# Nanobody mutants against a CBS domain-containing protein

The target was a CBS domain-containing protein from a Deltaproteobacteria bacterium.

Target sequence: MYQNLNSKTSPSSETSHEISLVIGPTEVADVMTGKVVTLSPHHSFNDAANLMNDRYFRHCVVVDNQSKVVGVISDRDILRALARNPNSRSKSLDQIMTPNPITVKRRTPIIDAVSKILAKRINCLPVVEDDGSVCGIVTSTDLLKSYQQVLELVQKQGR

Starting nanobody, numbered sequentially: QVQLQESGGGLVQAGGSLRLSCAASGRTISTANMGWFRQAPGKEREFVATIDADDDYTYYTDSVKGRFTISRDNAKNTVYLQMNSLKPDDTAVYYCAANYNKYIWFISEGVYTYWGQGTQVTVSS

The two are predicted to dock like this:
């Protein structure tokens, strides 16, 4: 539970206790998808498609042999490849992925992650450690769920 | 500290079967993503099969689908690879690997932090 000790513009006797604004999650780590699916650049389109279908996720992170993020692939990338050539199933991921994706860190403020998604019109951000190794993924859906939590808290507090 | 020890390799004729075992010590495998990889002479190590820590979901490379089965026994702290209908192309050193970060999944070799020494499987024609 995040805490913000600031009061609103008008204090009242009902707000004399130390309850901060209920401030939902504040950092990427608080909202990111707990499991990230990783693939290598030489794995196939078919590997990505099968995993997305079997596990109901829409993004994979592509990593090198040292777990460093080198790409991301989405179900949209898969659809685009199939639309251009139905025989794309044997293509390697380095041929269809988005290379060198924008990443964030565990402690990146959620507002910064939202800004990157909106400014770049992307739907997910790989989460990396300081050394560039993958540790998670945060998606537009994760951010919407966290926003829903904040809205529910604000509604309760406004009553 | 985790140690992994493979066993069960050997020489088998094409069409035969082998079961590889990977005994883990130092830490339970119940919370680990476990995988099998193999390296044929002159080739890079390649993914064979993996089993997910959370729900035992399994995934296989295309060349072994329908022939190989990964499974685990948490009580024995052991993961298995049942290999049926073996082909000469399956000849390789087979490695067991573990990744205890359950948030990272898992056909990329790069995300596995613990590796066994390997066991040789040779399939003769």
């Amino acid at each position: 539970m995040y805490q913000n000790l600031n009061s609103k513009t008008s204090p009242s006797s009902e707000t004399s206790h130390e309850i901060s604004l209920v401030i939902g999650p504040t950092e990427v780590a608080d909202v990111m998808t707990g499991k990230v699916v990783t693939l290598s650049p030489h794995h196939s389109f078919n590997d990505a498609a099968n995993l997305m279908n079997d596990r109901y996720f829409r993004h994979c992170v592509v990593v090198d042999n040292q777990s460093k993020v080198v790409g991301v692939i989405s179900d949209r990338d898969i659809l685009r490849a199939l639309a251009r050539n139905p025989n794309s199933r044997s293509k390697s991921l380095d041929q269809i992925m988005t290379p060198n994706p924008i990443t964030v860190k565990r402690r990146t403020p959620i507002i910064d992650a939202v800004s990157k998604i909106l400014a770049k019109r992307i739907n997910c951000l790989p989460v990396v450690e300081d050394d560039g190794s993958v540790c998670g993924i945060v998606t537009s859906t994760d951010l919407l769920k966290s926003y829903q939590q904040v809205l529910e808290l604000v509604q309760k507090q406004g009553r | 500290q985790v140690q992994l020890q493979e066993s069960g390799g050997g020489l088998v004729q094409a069409g035969g079967s082998l079961r590889l075992s990977c005994a883990a010590s130092g830490r339970t495998i119940s919370t680990a993503n476990m995988g099998w990889f193999r390296q044929a002479p002159g080739k890079e190590r390649e993914f064979v099969a993996t089993i997910d820590a959370d729900d035992d979901y399994t995934y296989y490379t295309d060349s072994v689908k329908g022939r190989f089965t990964i499974s685990r026994d948490n009580a024995k702290n052991t993961v298995y690879l049942q290999m049926n209908s073996l082909k000469p192309d399956d000849t390789a050193v087979y490695y067991c690997a573990a990744n205890y970060n359950k948030y990272i999944w898992f056909i990329s070799e790069g995300v596995y932090t613990y590796w066994g020494q390997g066991t040789q499987v040779t399939v003769s024609s």

All structures and binding effects were predicted computationally, not measured.

## Y57->E/S108->N

Binder Y57, in CDR2, lay against target D54 and R55 and hydrogen-bonded to the former. S108, in CDR3, touched target T38 and L39 and hydrogen-bonded to S40. The predicted verdict was much worse binding. The mutant could not be placed reliably, though glutamate may have been repelled by target D54.

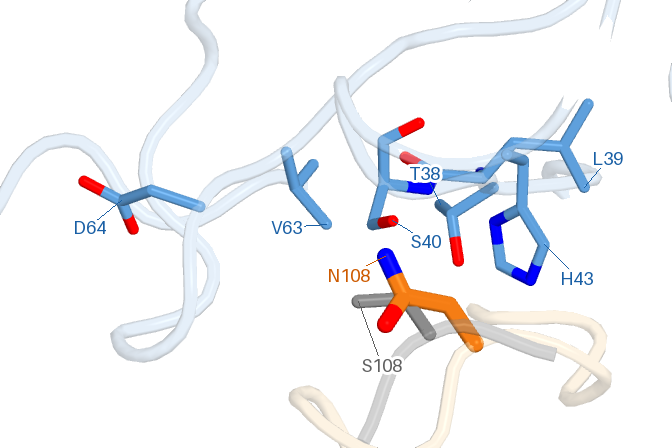
S108->N near target T38, L39 and S40, with the old side chain gray, the new one orange and target residues blue. Only one of the repeated predictions is pictured each time, with dashes for its possible hydrogen bonds; the description keeps to bonds found in a majority of the models.

## D55->Y/Y103->G

Binder D55 formed a salt bridge with target R55, while Y103 in CDR3 touched target G34 and paired backbones with V36. The prediction called for sharply reduced binding. No dependable structure emerged; glycine may have made the paired backbone too flexible.

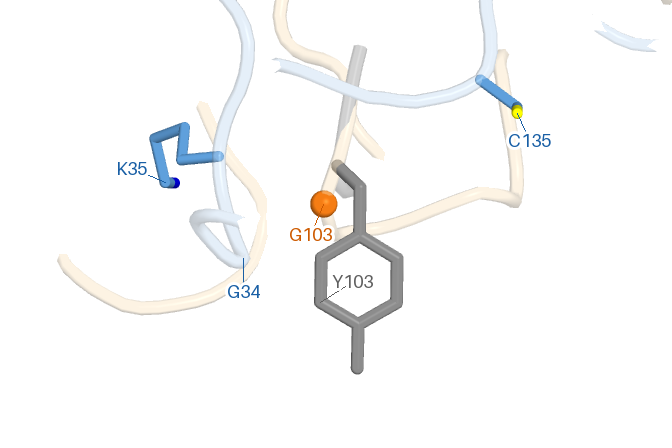
Y103->G near target G34, K35 and C135.

## F106->G/T113->N

In CDR3, F106 only grazed target T38, and T113 had no lasting contact. Following these mutations, the binder was predicted to bind far more strongly, and this mutant became the baseline. Neither new residue added a contact, although binder Y57 now reached target L51. Glycine may have eased the loop's fit, but the contacts did not explain so large a gain or show which mutation supplied it.

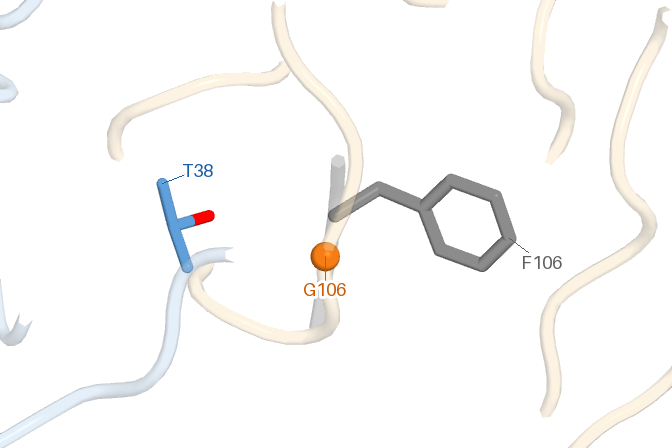
F106->G beside target T38.

## Y103->M/G106->L

Binder Y103 met target G34 and V36, and G106 skimmed target T38. After the mutations, the binder was expected to bind much more loosely. Both new residues kept those contacts, but binder I107 lost a backbone hydrogen bond with target T38, and Y57 left target L51. A side chain at 106 may have disturbed the neighbouring backbone.

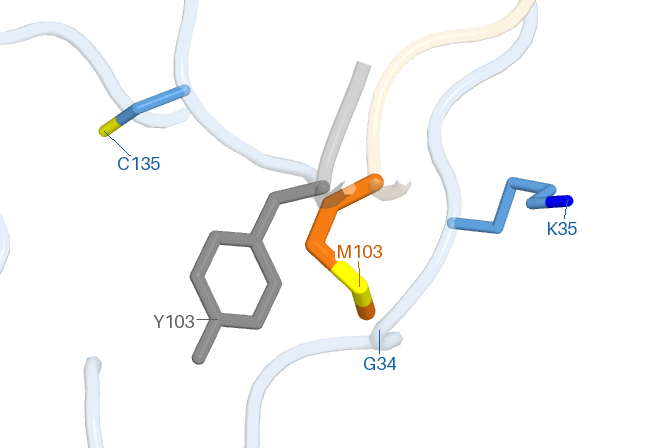
Y103->M near target G34, K35 and C135.

## Y57->S/I107->F

Binder Y57 covered target L51, D54 and R55, while I107 rested against target L39, H43 and D47. The modelled complex was far looser than the baseline's. S57 only hydrogen-bonded to target R55, and F107 traded target H43 and D47 for L51. Binder D55, Y59 and S108 also lost polar contacts, suggesting that the changes in size unsettled both loops.

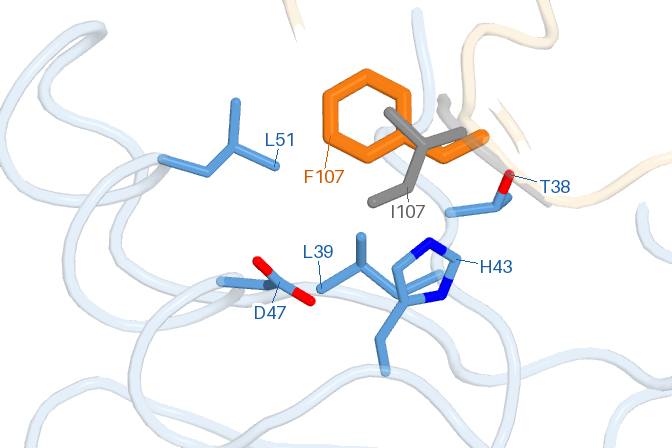
I107->F among target L39, H43, D47 and L51.

## G110->E/V111->I

Binder G110 brushed the target's D64–S67 loop, and V111 sat on target T38. Introducing the pair greatly lowered predicted affinity. E110 hydrogen-bonded to target S40 and touched N65, but I111 hardly reached target T38, and binder W105 lost a hydrogen bond to that residue. The added bulk may have displaced CDR3.

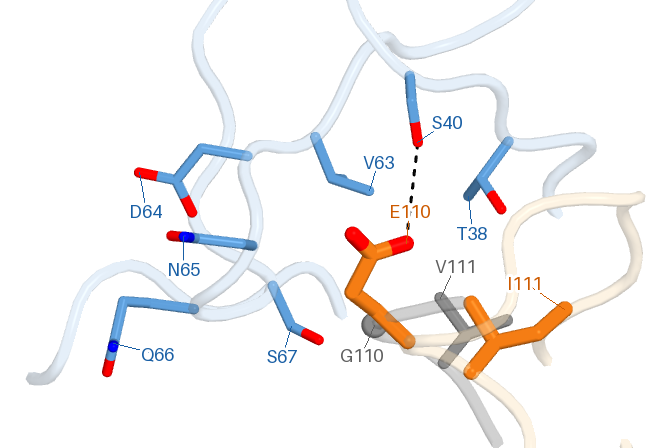
G110->E/V111->I near target T38, S40 and N65.

## I104->V/G110->L

Binder I104 nestled against target V36, V134 and C135, and G110 lay at the edge of the target's D64–S67 loop. Computed binding worsened greatly. V104 retained only target V134, while L110 leaned on target N65. Lost hydrophobic contact or crowding at 110 could have been responsible.

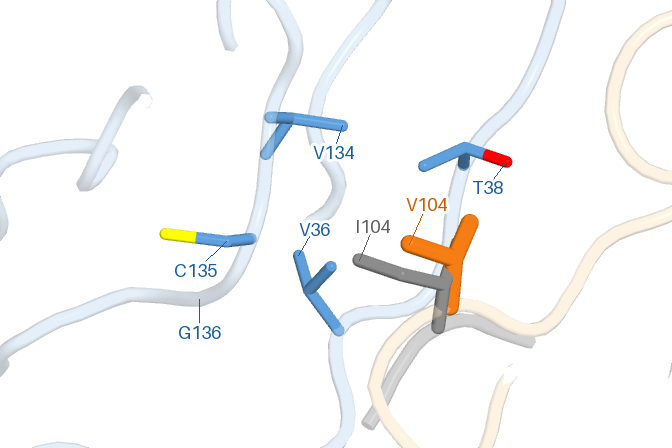
I104->V near target V36, V134 and C135.

## D52->F/D55->Q

In CDR2, D52 formed salt bridges with target K35 and R55, and D55 with target R55. The predicted call was a large reduction in binding. F52 found no stable partner, Q55 hydrogen-bonded to target Y56, and binder Y57 and W105 both left target L51. Removing negative charge opposite a basic patch was a plausible cause.

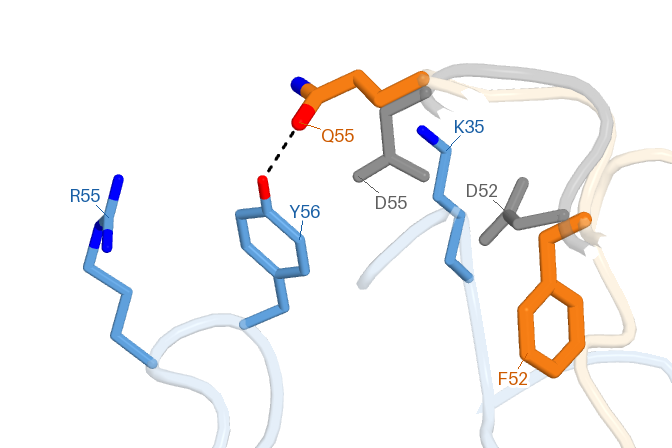
D52->F/D55->Q near target K35, R55 and Y56.

## I107->T/S108->W

Binder I107 paired backbones with target T38 and touched L39, H43 and D47; S108 met target L39 and hydrogen-bonded to S40. Following the mutations, predicted binding was far weaker. The binder's placement was uncertain, but threonine offered less hydrophobic surface, and tryptophan was probably too large for the serine's space.

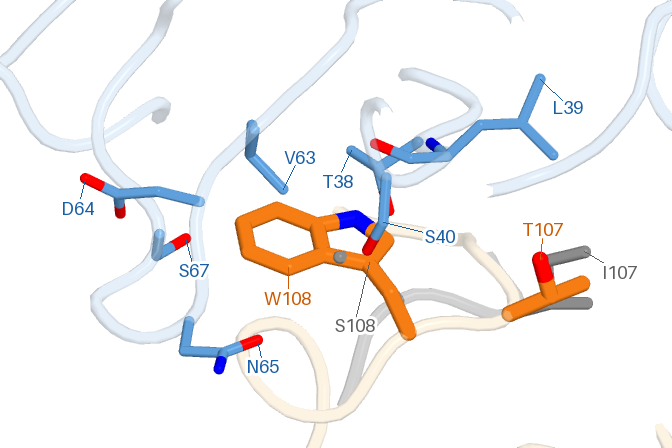
I107->T/S108->W laid onto the baseline's pose, near target T38, L39 and S40.

## Y57->L/G110->E

Binder Y57 touched target L51, D54 and R55, and G110 lightly met the target's D64–S67 loop. After the mutations, the binder was expected to hold much more loosely. No trustworthy structure was available to explain this, though leucine could not supply tyrosine's hydrogen bond to target D54, and glutamate again added bulk at 110.

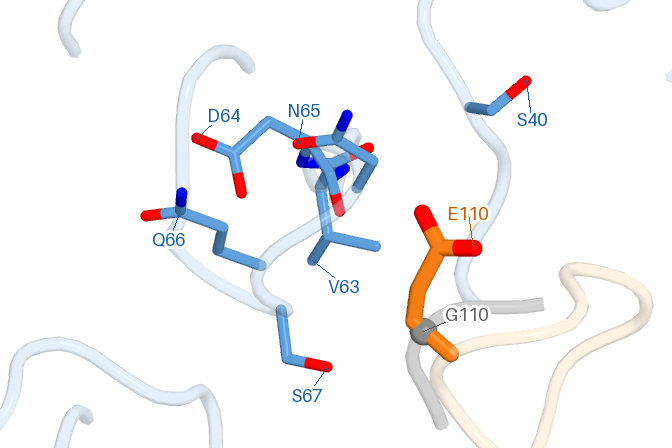
G110->E near target S40, D64 and N65.

## W105->M/G106->E

Binder W105 lay against target K35, V37 and L51 and paired backbones with V36 and T38; G106 grazed target T38. The complex was predicted to be much looser than the baseline's. M105 kept the pairing but touched target K35 and R55, and E106 hydrogen-bonded to target T38. Binder I104 lost target V36 and C135, and I107 lost its backbone bond, suggesting that this stretch of CDR3 had shifted.

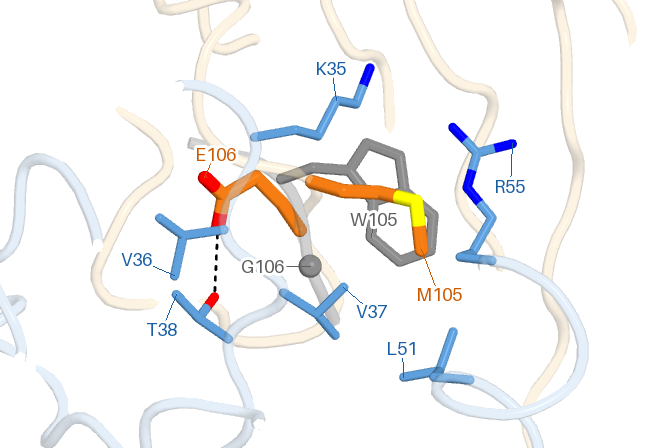
W105->M/G106->E near target K35, V37, T38 and L51.

## Y103->N/V111->T

Binder Y103 contacted target G34 and the V36 backbone, and V111 rested on target T38. Introducing the pair raised predicted affinity, and this mutant became the baseline. N103 preserved tyrosine's contacts, while T111 hydrogen-bonded to target T38. Binder E109 and the G110 backbone gained hydrogen bonds to target N65 and S67, respectively. Threonine's hydroxyl, on a valine-sized side chain, probably suited this polar edge, though neither mutation was tried alone.

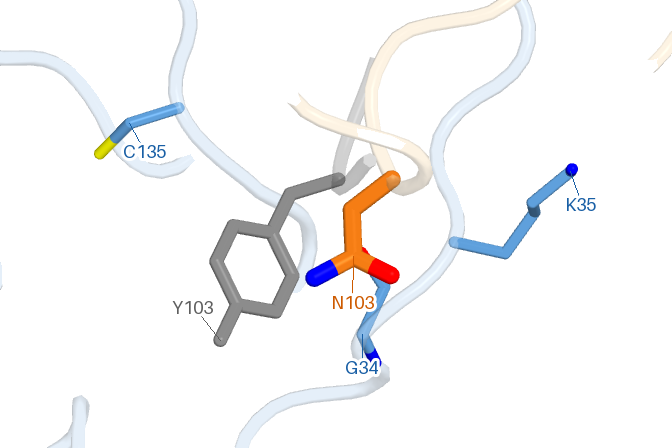
Y103->N near target G34, K35 and C135.

## D55->N/I104->V

Binder D55 formed a salt bridge with target R55, and I104 touched target V36 and C135. Predicted binding held about steady, and the baseline was kept. N55 lost the bridge, while V104 retained both contacts. That bridge seemed dispensable, perhaps because binder D52 also engaged target R55. The tolerance for valine pointed to G110->L in the earlier I104->V mutant, although the baselines differed.

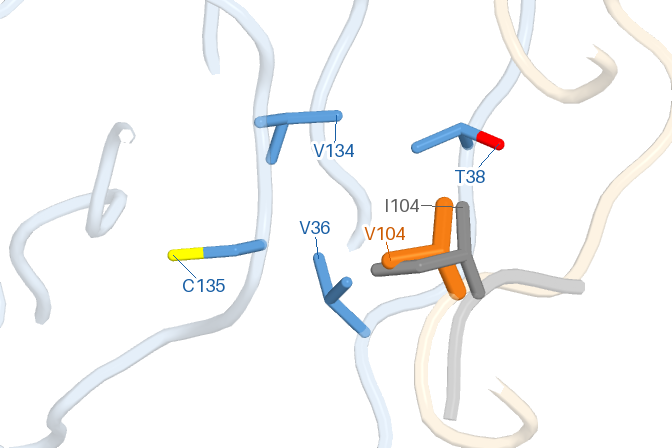
I104->V near target V36, T38 and C135.

## D52->N/I104->L

Binder D52 bridged target K35 and R55, and I104 sat against target V36 and C135. The prediction called for reduced binding. N52 only brushed target R55, L104 exchanged target C135 for V134, and the hydrogen bonds to target N65 and S67 disappeared. As with D52->F, lost charge was a likely contributor, though leucine's shape may also have mattered.

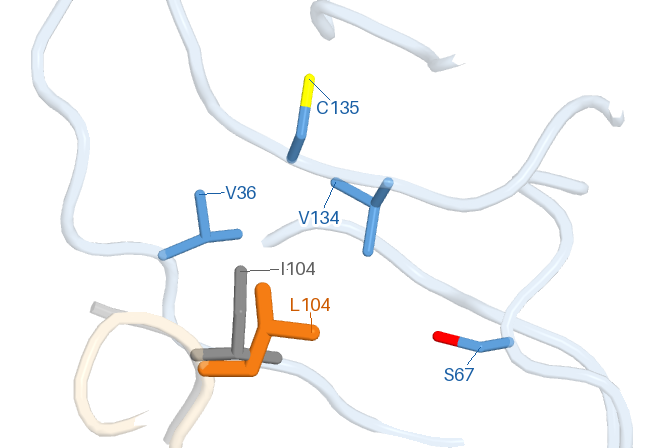
I104->L near target V36, V134 and C135.

## W105->H/G106->T

Binder W105 touched target V37 and L51 and paired backbones with V36 and T38; G106 scarcely met target T38. Following the mutations, the binder was predicted to bind more weakly. H105 kept the pairing and hydrogen-bonded to target R55 but lost L51, and T106 hydrogen-bonded to target T38. These polar contacts apparently did not compensate for a smaller ring, the loss of glycine, or both.

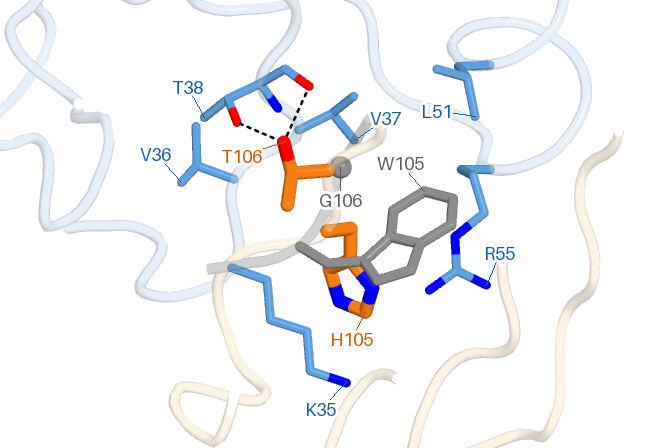
W105->H/G106->T near target V37, T38, L51 and R55.

## Y57->N/W105->L

Binder Y57 engaged target D54 and R55, while W105 covered target V37 and L51. After the mutations, much looser binding was expected. N57 hardly reached target R55, and L105 touched target K35, V37, R55 and F57 but not L51. Binder D55, Y59 and E109 lost polar contacts too, suggesting that one or both aromatic rings helped seat the wider interface.

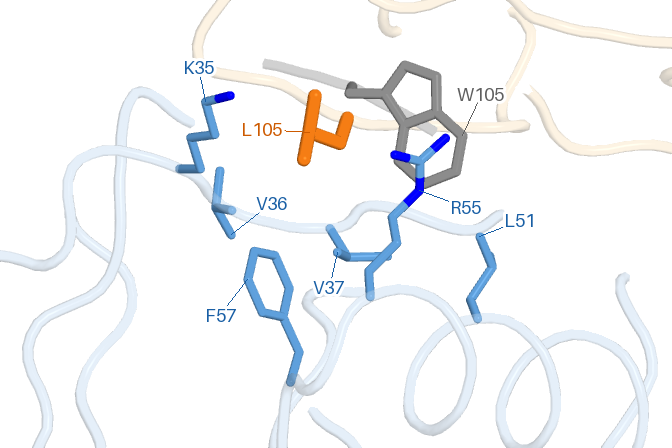
W105->L among target K35, V37, L51, R55 and F57.

## Final design: Y103->N/F106->G/V111->T/T113->N

The best design combined the two retained pairs and was predicted to bind far more strongly than the start, with a confidently modelled interface.

Final sequence: QVQLQESGGGLVQAGGSLRLSCAASGRTISTANMGWFRQAPGKEREFVATIDADDDYTYYTDSVKGRFTISRDNAKNTVYLQMNSLKPDDTAVYYCAANYNKNIWGISEGTYNYWGQGTQVTVSS

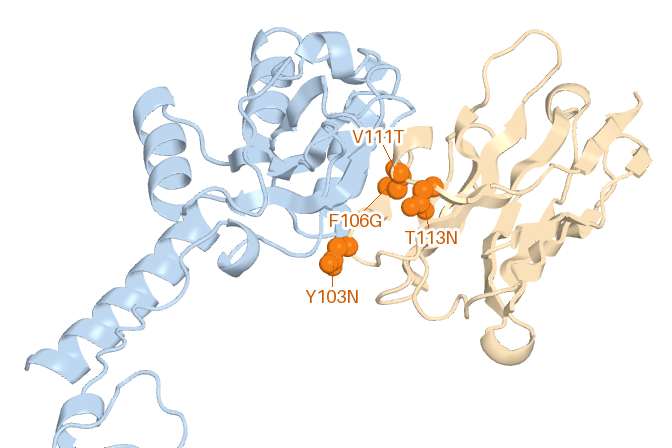
The final complex, with the target pale blue, the binder pale orange and side chains that differ from the start as orange spheres.

The predictions favored a CDR3 whose backbone paired with target V36 and T38 through binder positions 103, 105 and 107. Tryptophan at 105 and isoleucine at 107 covered the hydrophobic surface of target V37, L39 and L51. Binder 104 accepted isoleucine or valine, and 103 needed no ring. Small residues suited the rest of this stretch: glycine at 106 and 110, serine at 108 facing target S40, and threonine at 111 facing target T38.

In CDR2, the predictions favored aspartate at 52 opposite target K35 and R55, and tyrosine at 57 against target D54 and R55, while the charge at binder 55 appeared optional. Since all mutations came in pairs, these preferences remained inferences. They argued against neutralizing binder 52, replacing the large aromatics at 57 and 105, or adding bulk at 106, 108 and 110, even where that created a new hydrogen bond.